# Side-chain changes in a nanobody against a Methylophilaceae S24/S26 peptidase domain protein

The surface this nanobody covered combined strands rich in hydrophobic side chains with loops carrying arginine, lysine and glutamate. It belonged to a peptidase S24 and S26 domain protein from Methylophilaceae. All structures and outcomes here were computed, and none was measured in a lab.

Target: MNTFHQPAHPKILEVPTLNPLALPRPIYSGKVRAGQSRFPSPAQDYEQAELDLNKRLVRNPPATFFFTVSGDSMIGAGIFEGSTLVVDRSIKAKSTSIVVAMVEGELMVKRLYKRGAVVKLLSDNPAYAPITLTEGQELIIWGVVTYVINAAA

Starting nanobody: QVQLQESGGGLVQAGGSLRLSCAASRSLFGFSSTNWYRQPPGMQRELVATIRFDGSTDYADSVKGRFTISRDRARNTVYLQMNSLKPEDTGVYYCNAADDQLEDDTVYEYWGQGTQVTVSS

Here is the predicted structure of the unmutated complex.
Amino acid sequence: MNTFHQPAHPKILEVPTLNPLALPRPIYSGKVRAGQSRFPSPAQDYEQAELDLNKRLVRNPPATFFFTVSGDSMIGAGIFEGSTLVVDRSIKAKSTSIVVAMVEGELMVKRLYKRGAVVKLLSDNPAYAPITLTEGQELIIWGVVTYVINAAA
Amino acid sequence: QVQLQESGGGLVQAGGSLRLSCAASRSLFGFSSTNWYRQPPGMQRELVATIRFDGSTDYADSVKGRFTISRDRARNTVYLQMNSLKPEDTGVYYCNAADDQLEDDTVYEYWGQGTQVTVSS
């Protein structure tokens, strides 16, 4: 099977840990300018800014789910083979949302296009054609993708 | 499309109990909610009970405390346990699966064919 030519689809559903430890860590607020990089000085008071990734990524724990992605139809959105999706079922999808959707029982990761009665599921990869939904086809918007987590390689 | 099939209806005396089942042709995993509606004779269909994806439930005031909605994800089945039945509970009971995840309030709904419940005095 040719993994570079499969539509992106979610697999391996996971949920957030119950009652996770708070883990705030420093976040530096220094600006990074286009075309230049500077490290903030350690003497700056940037250490007063904190970030807890669980709080940023898991805003509504009962509605938050994680999927591992297989396939390459969404690489233009930074979603690759092995990416982890953070999906929030409490967020309503709008046109341009990246969604986990089910069409006729098949799960997929797509960009939603919705204008009135016209619904399309778009791939952020030119190798894949849009899926145009017609009246009578089953569509479920499973949830909205809020974050993509990629291991730096 | 998902297909929903209700069962467990019938004739029961007032004060009795029935358990309705709604079997789905595939997983209800992706739907926002699964619902029970009823249609009394000569009246409009009304919402009776809801179970949402996160397990939360809601009930019509007329059945609160007497009816319980539950689900078995392994069997793709949603139940309605109906206790302390009254003649007013008579009607056709429908299973409904709904997806309301769009910001523009579009709701996709799928219905079963219904099962008759008759409560005699």

Numbering runs sequentially along each chain, not by an antibody scheme. Each step made one change to the template, meaning the best design up to that point, and was compared with it.

## The lysine loop and the E138 edge

E103D, in CDR3, ranked lower. The glutamate had rested against target K92 and K94, with a backbone-to-backbone hydrogen bond to A93. Aspartate kept the charge but gave no reliable binding pose, suggesting that the longer side chain's reach mattered.

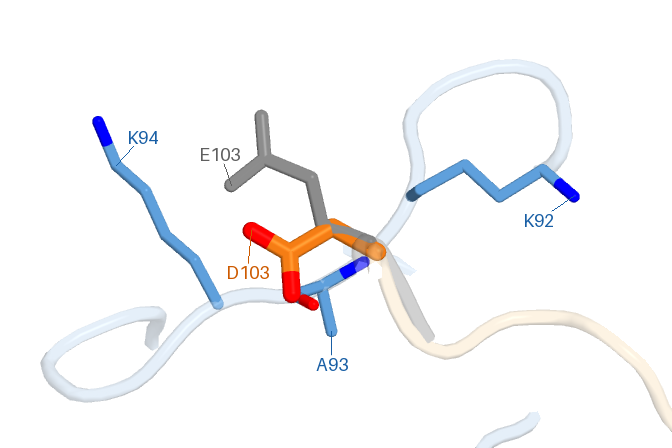
E103D beside target K92, A93 and K94, with the old side chain gray, the new one orange and target residues blue. Dashes in these pictures mark polar contacts in a single prediction; some don't hold up in repeat predictions, and the text doesn't count them.

R26Y, in CDR1, ranked higher and became the template. Arginine had touched target G105 and formed a salt bridge with E138. Tyrosine lay against M102, E104 and G105, and hydrogen-bonded to E138 and the G105 backbone. A ring with a polar tip apparently suited this mixed surface, even though binder Q1 lost its hydrogen bonds.

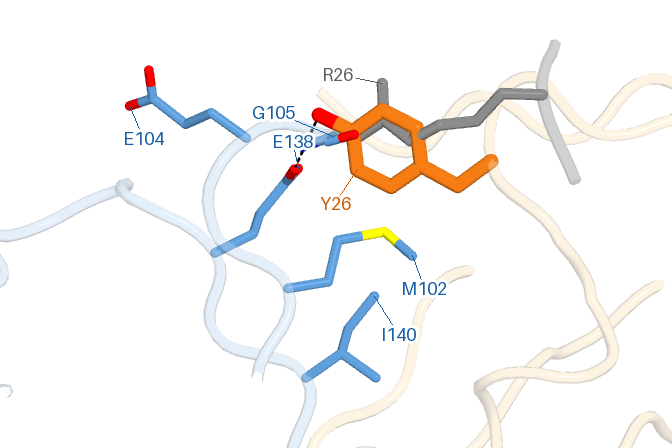
R26Y with target M102, E104, G105 and E138.

## Around R89 and W142

With Q101M, in CDR3, the design ranked higher, and the change was kept. Methionine gave up glutamine's hydrogen bond to the target R89 backbone but nestled against R89 itself, retaining the I141 contact and the backbone bond with A93. A flexible, nonpolar chain probably fitted this space better than an amide.

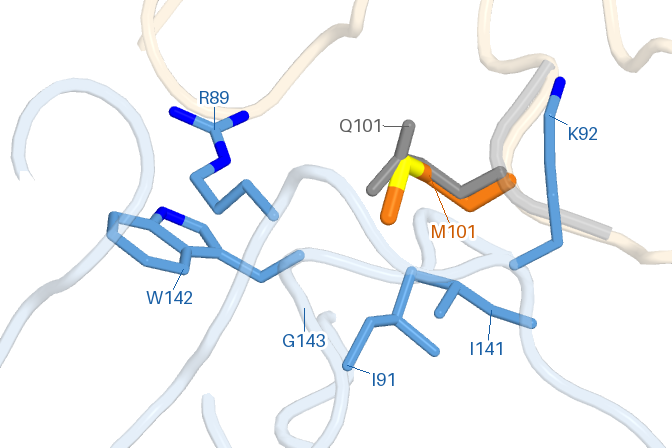
Q101M among target R89, K92, I141 and W142.

G30N, in CDR1, also ranked higher, so the template now carried Y26, N30 and M101. Glycine had offered only a backbone hydrogen bond to target R89. Asparagine preserved it, reached M102 and W142, and hydrogen-bonded to W142. Those additions likely outweighed the loss of binder Y26's contact with target E104.

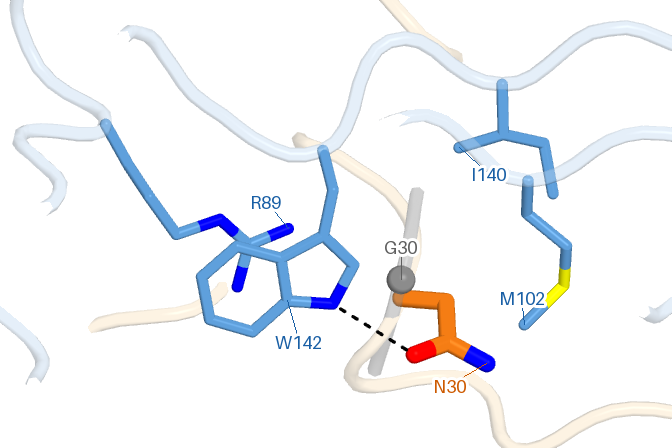
G30N near target R89, M102 and W142.

M101Y ranked far lower. Tyrosine kept methionine's contacts and added a hydrogen bond to target R89 and contact with W142, while binder Y26 lost its bond to target E138. The local contacts did not explain so large a drop, though the rigid ring may have been hard to accommodate.

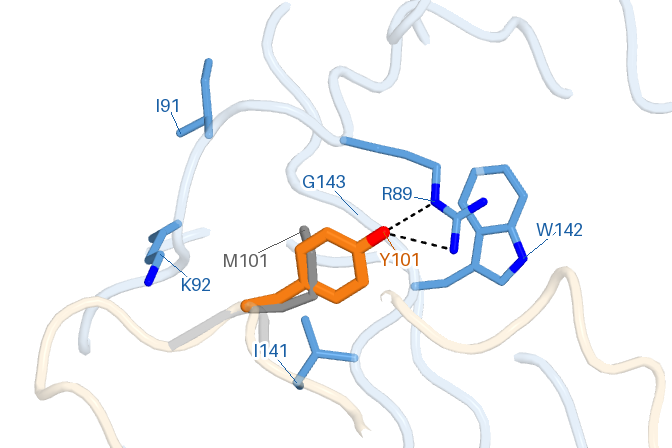
M101Y with target R89, I141 and W142.

## CDR3 along the I141 strand

Y110F ranked about level with the template, which was left as it was. Both rings touched target E138, but phenylalanine lacked tyrosine's hydrogen bond to the L139 backbone. Binder Y26 also lost its hydrogen bonds, while binder D104 gained contact with target K114. The hydroxyl at 110 appeared dispensable.

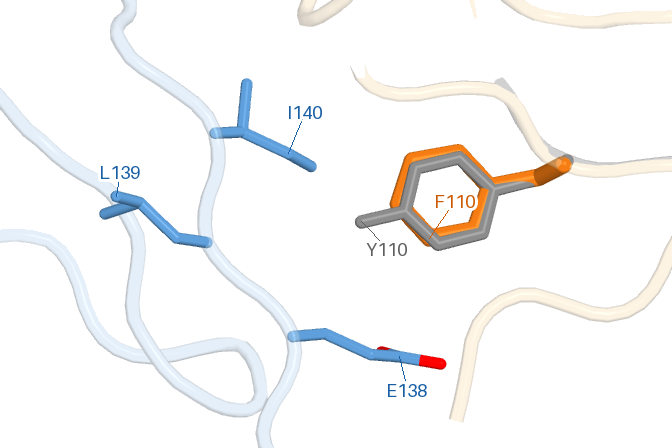
Y110F beside target E138, L139 and I140.

D99M sent the design far lower in the ranking. Aspartate had sat against target I140 and I141 and hydrogen-bonded to the I141 backbone; with methionine, no dependable pose emerged. Despite the hydrophobic neighbours, this site seemed to need a polar partner for the target's main chain.

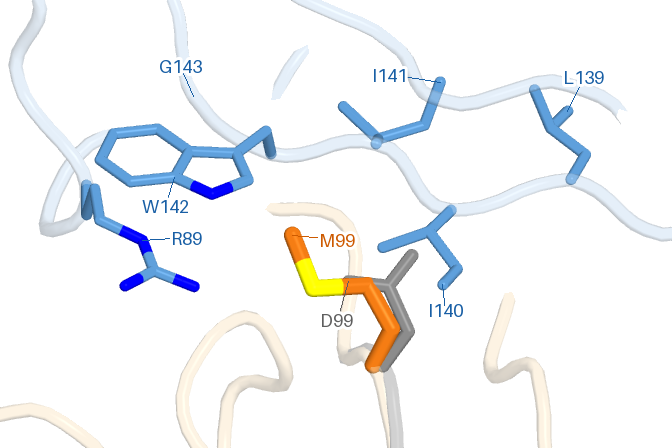
D99M laid onto the earlier design's pose, near target I140, I141 and W142.

L102R ranked far lower too. Leucine had leaned on target K114 and I141, whereas the arginine variant could not be placed with confidence. Putting a positive charge beside a lysine, at the cost of a compact nonpolar contact, was a plausible cause.

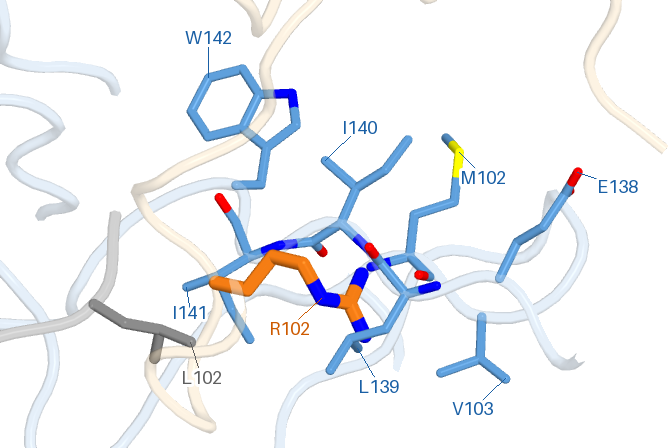
L102R laid onto the earlier design's pose, with target L139, I140, I141 and W142.

## CDR1 beside R89

For N30F, the ranking was far lower. Phenylalanine still touched target M102 and W142 and kept the backbone bond to R89, but the hydrogen bond to W142 vanished, as did binder F53's contact with target F65. Since glycine had been tolerated without that bond, the ring's bulk probably contributed.

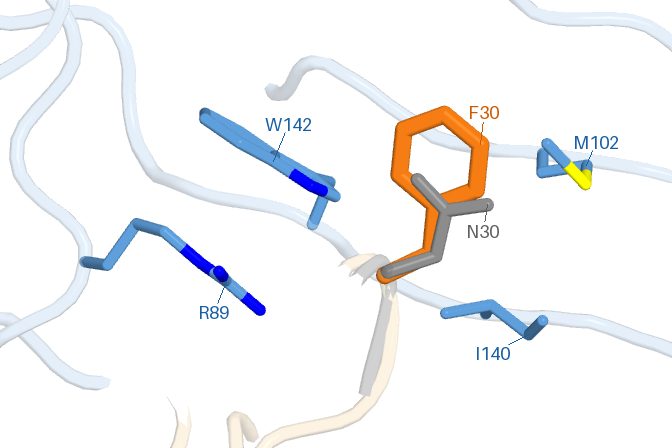
N30F with target R89, M102 and W142.

S32N ranked lower. Serine and asparagine each only grazed target R89, so direct contacts offered little explanation. The salt bridge between binder D100 and target K92 disappeared, hinting at an indirect effect on CDR3.

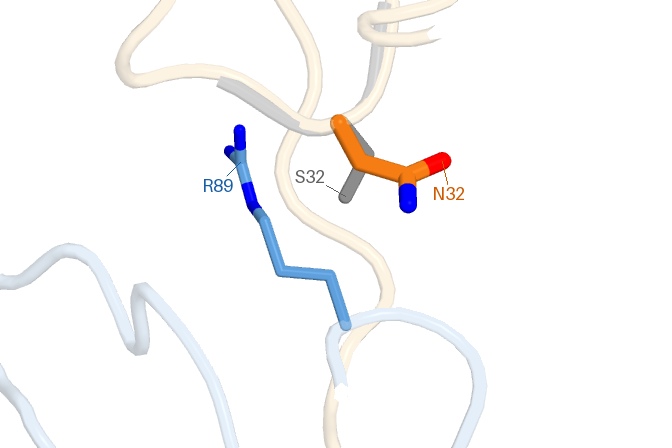
S32N next to target R89.

## The I141 backbone

D99Q came out lower than the template. Glutamine kept the hydrogen bond to the target I141 backbone and the contact with I140, but no longer rested against I141. Binder Y108 slipped off target L139, while binder D105 gained a salt bridge with target K92. The amide seemed a partial substitute, lacking aspartate's short reach and charge.

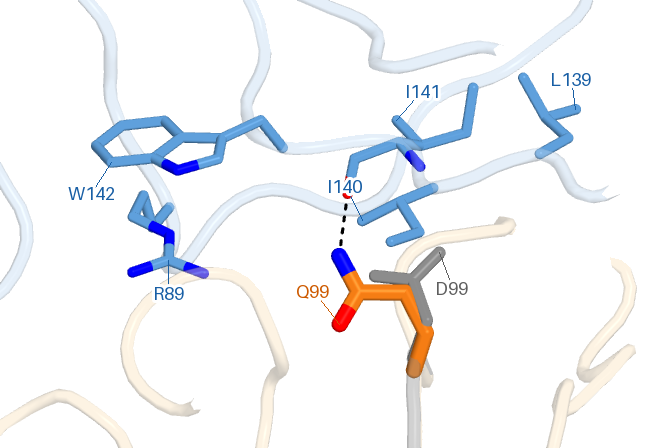
D99Q along target L139, I140 and I141.

## The aromatic side chains of CDR1 and CDR2

F29M made no clear difference to the ranking and was not adopted. Methionine lost the ring's contacts with target F65 and W142 but retained the backbone hydrogen bond to R89. The main chain may have mattered more here than the ring.

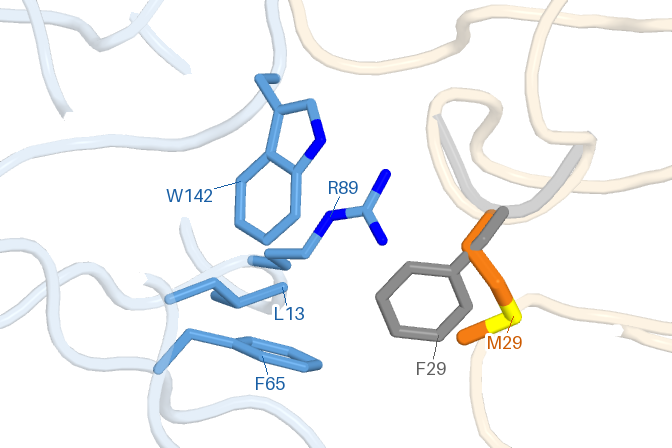
F29M with target F65, R89 and W142.

F31P ranked far lower. Phenylalanine had contacted target I140 and made a backbone hydrogen bond to R89, whereas proline merely brushed R89. The surrounding loop rearranged its contacts: binder F29 lost its hold on target F65 and R89, and binder L28 met target L13 and L107. Proline has no backbone NH and restricts loop shape, so the damage could not be assigned to the missing ring alone.

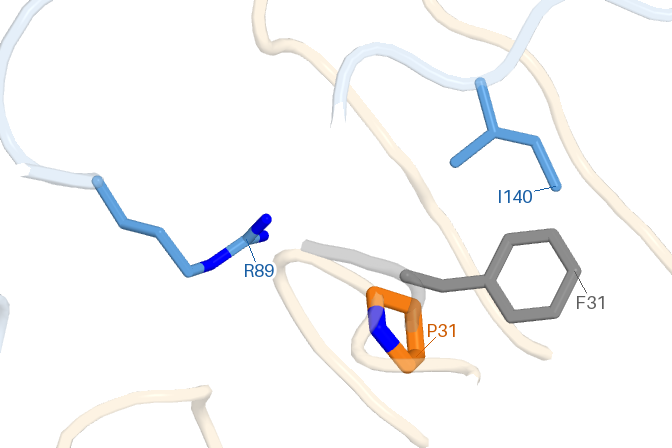
F31P near target R89 and I140.

Changing CDR2 with F53G left the design ranked lower. The ring had covered target A63, F65 and R89, and glycine made no lasting contact. Losing that nonpolar cover was the simplest explanation.

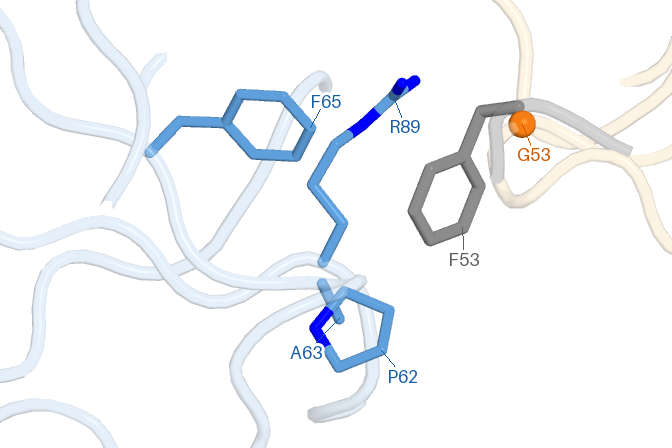
F53G facing target P62, A63, F65 and R89.

## The surroundings of R89 and E138

M101K ranked lower. Lysine retained methionine's contacts and added hydrogen bonds to the target backbone at I141 and W142, but it placed a positive charge close to R89. The salt bridge from binder D100 to target K92 was among the contacts lost elsewhere. Repulsion probably outweighed the new bonds.

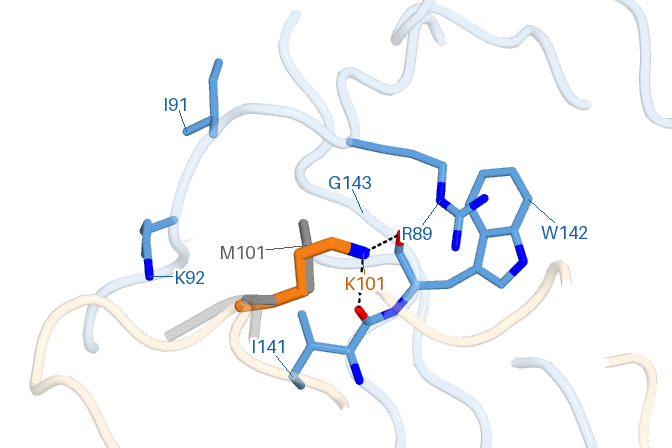
M101K among target R89, K92, I141 and W142.

D99V fell far lower in the ranking. No trustworthy pose was found to replace aspartate's hold on target I140 and I141. Like methionine, valine had no side-chain group able to hydrogen-bond to the I141 backbone, which fitted the milder penalty for glutamine.

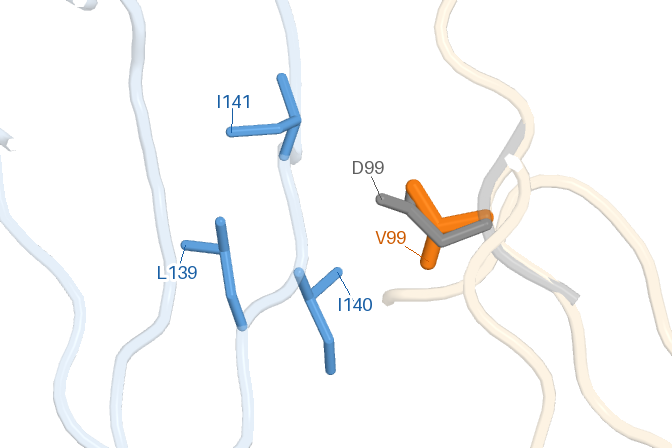
D99V laid onto the earlier design's pose, beside target L139, I140 and I141.

Y26E ranked lower. Glutamate lost tyrosine's contacts with target M102 and G105 and its hydrogen bonds, and brought a negative charge close to E138. Binder N30 also lost touch with target M102. Both repulsion and the missing ring likely played a part.

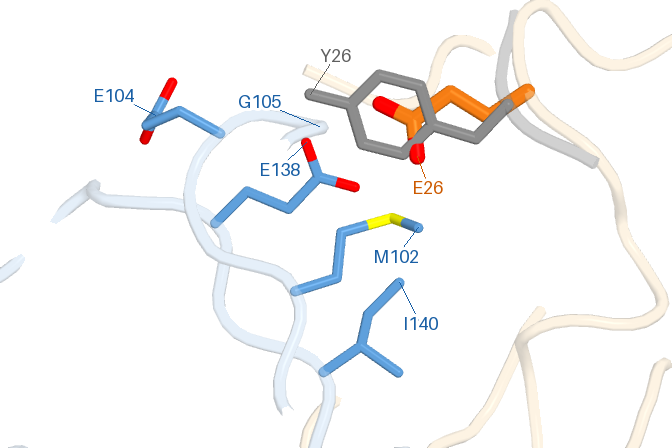
Y26E with target M102, E104, G105 and E138.

## The whole interface

The best design combined R26Y, G30N and Q101M. It ranked far higher than the starting nanobody, and its interface was predicted with confidence.

Final nanobody: QVQLQESGGGLVQAGGSLRLSCAASYSLFNFSSTNWYRQPPGMQRELVATIRFDGSTDYADSVKGRFTISRDRARNTVYLQMNSLKPEDTGVYYCNAADDMLEDDTVYEYWGQGTQVTVSS

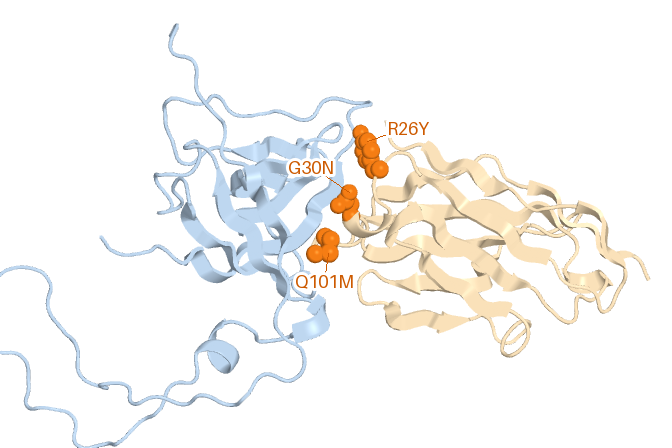
The final complex, with the target pale blue, the binder pale orange and the side chains that differ from the start as orange spheres.

In CDR3, the predictions favored a short polar group, aspartate, at binder 99 to meet the target I141 backbone. They preferred flexible, uncharged methionine at 101 between target R89 and I141, leucine at 102 against K114 and I141, and the full length of glutamate at 103 beside K92 and K94.

In CDR1 and CDR2, they favored tyrosine at binder 26, spanning target M102, G105 and E138, and a small hydrogen-bonding side chain at 30 beside W142. Phenylalanine was preferred at 31 and 53, and serine over asparagine at 32. The ring at 29 and the hydroxyl at 110 mattered less.

The predictions argued against nonpolar residues at binder 99, bulky rings at 30 or 101, proline at 31, positive charge at 101 or 102, and negative charge at 26.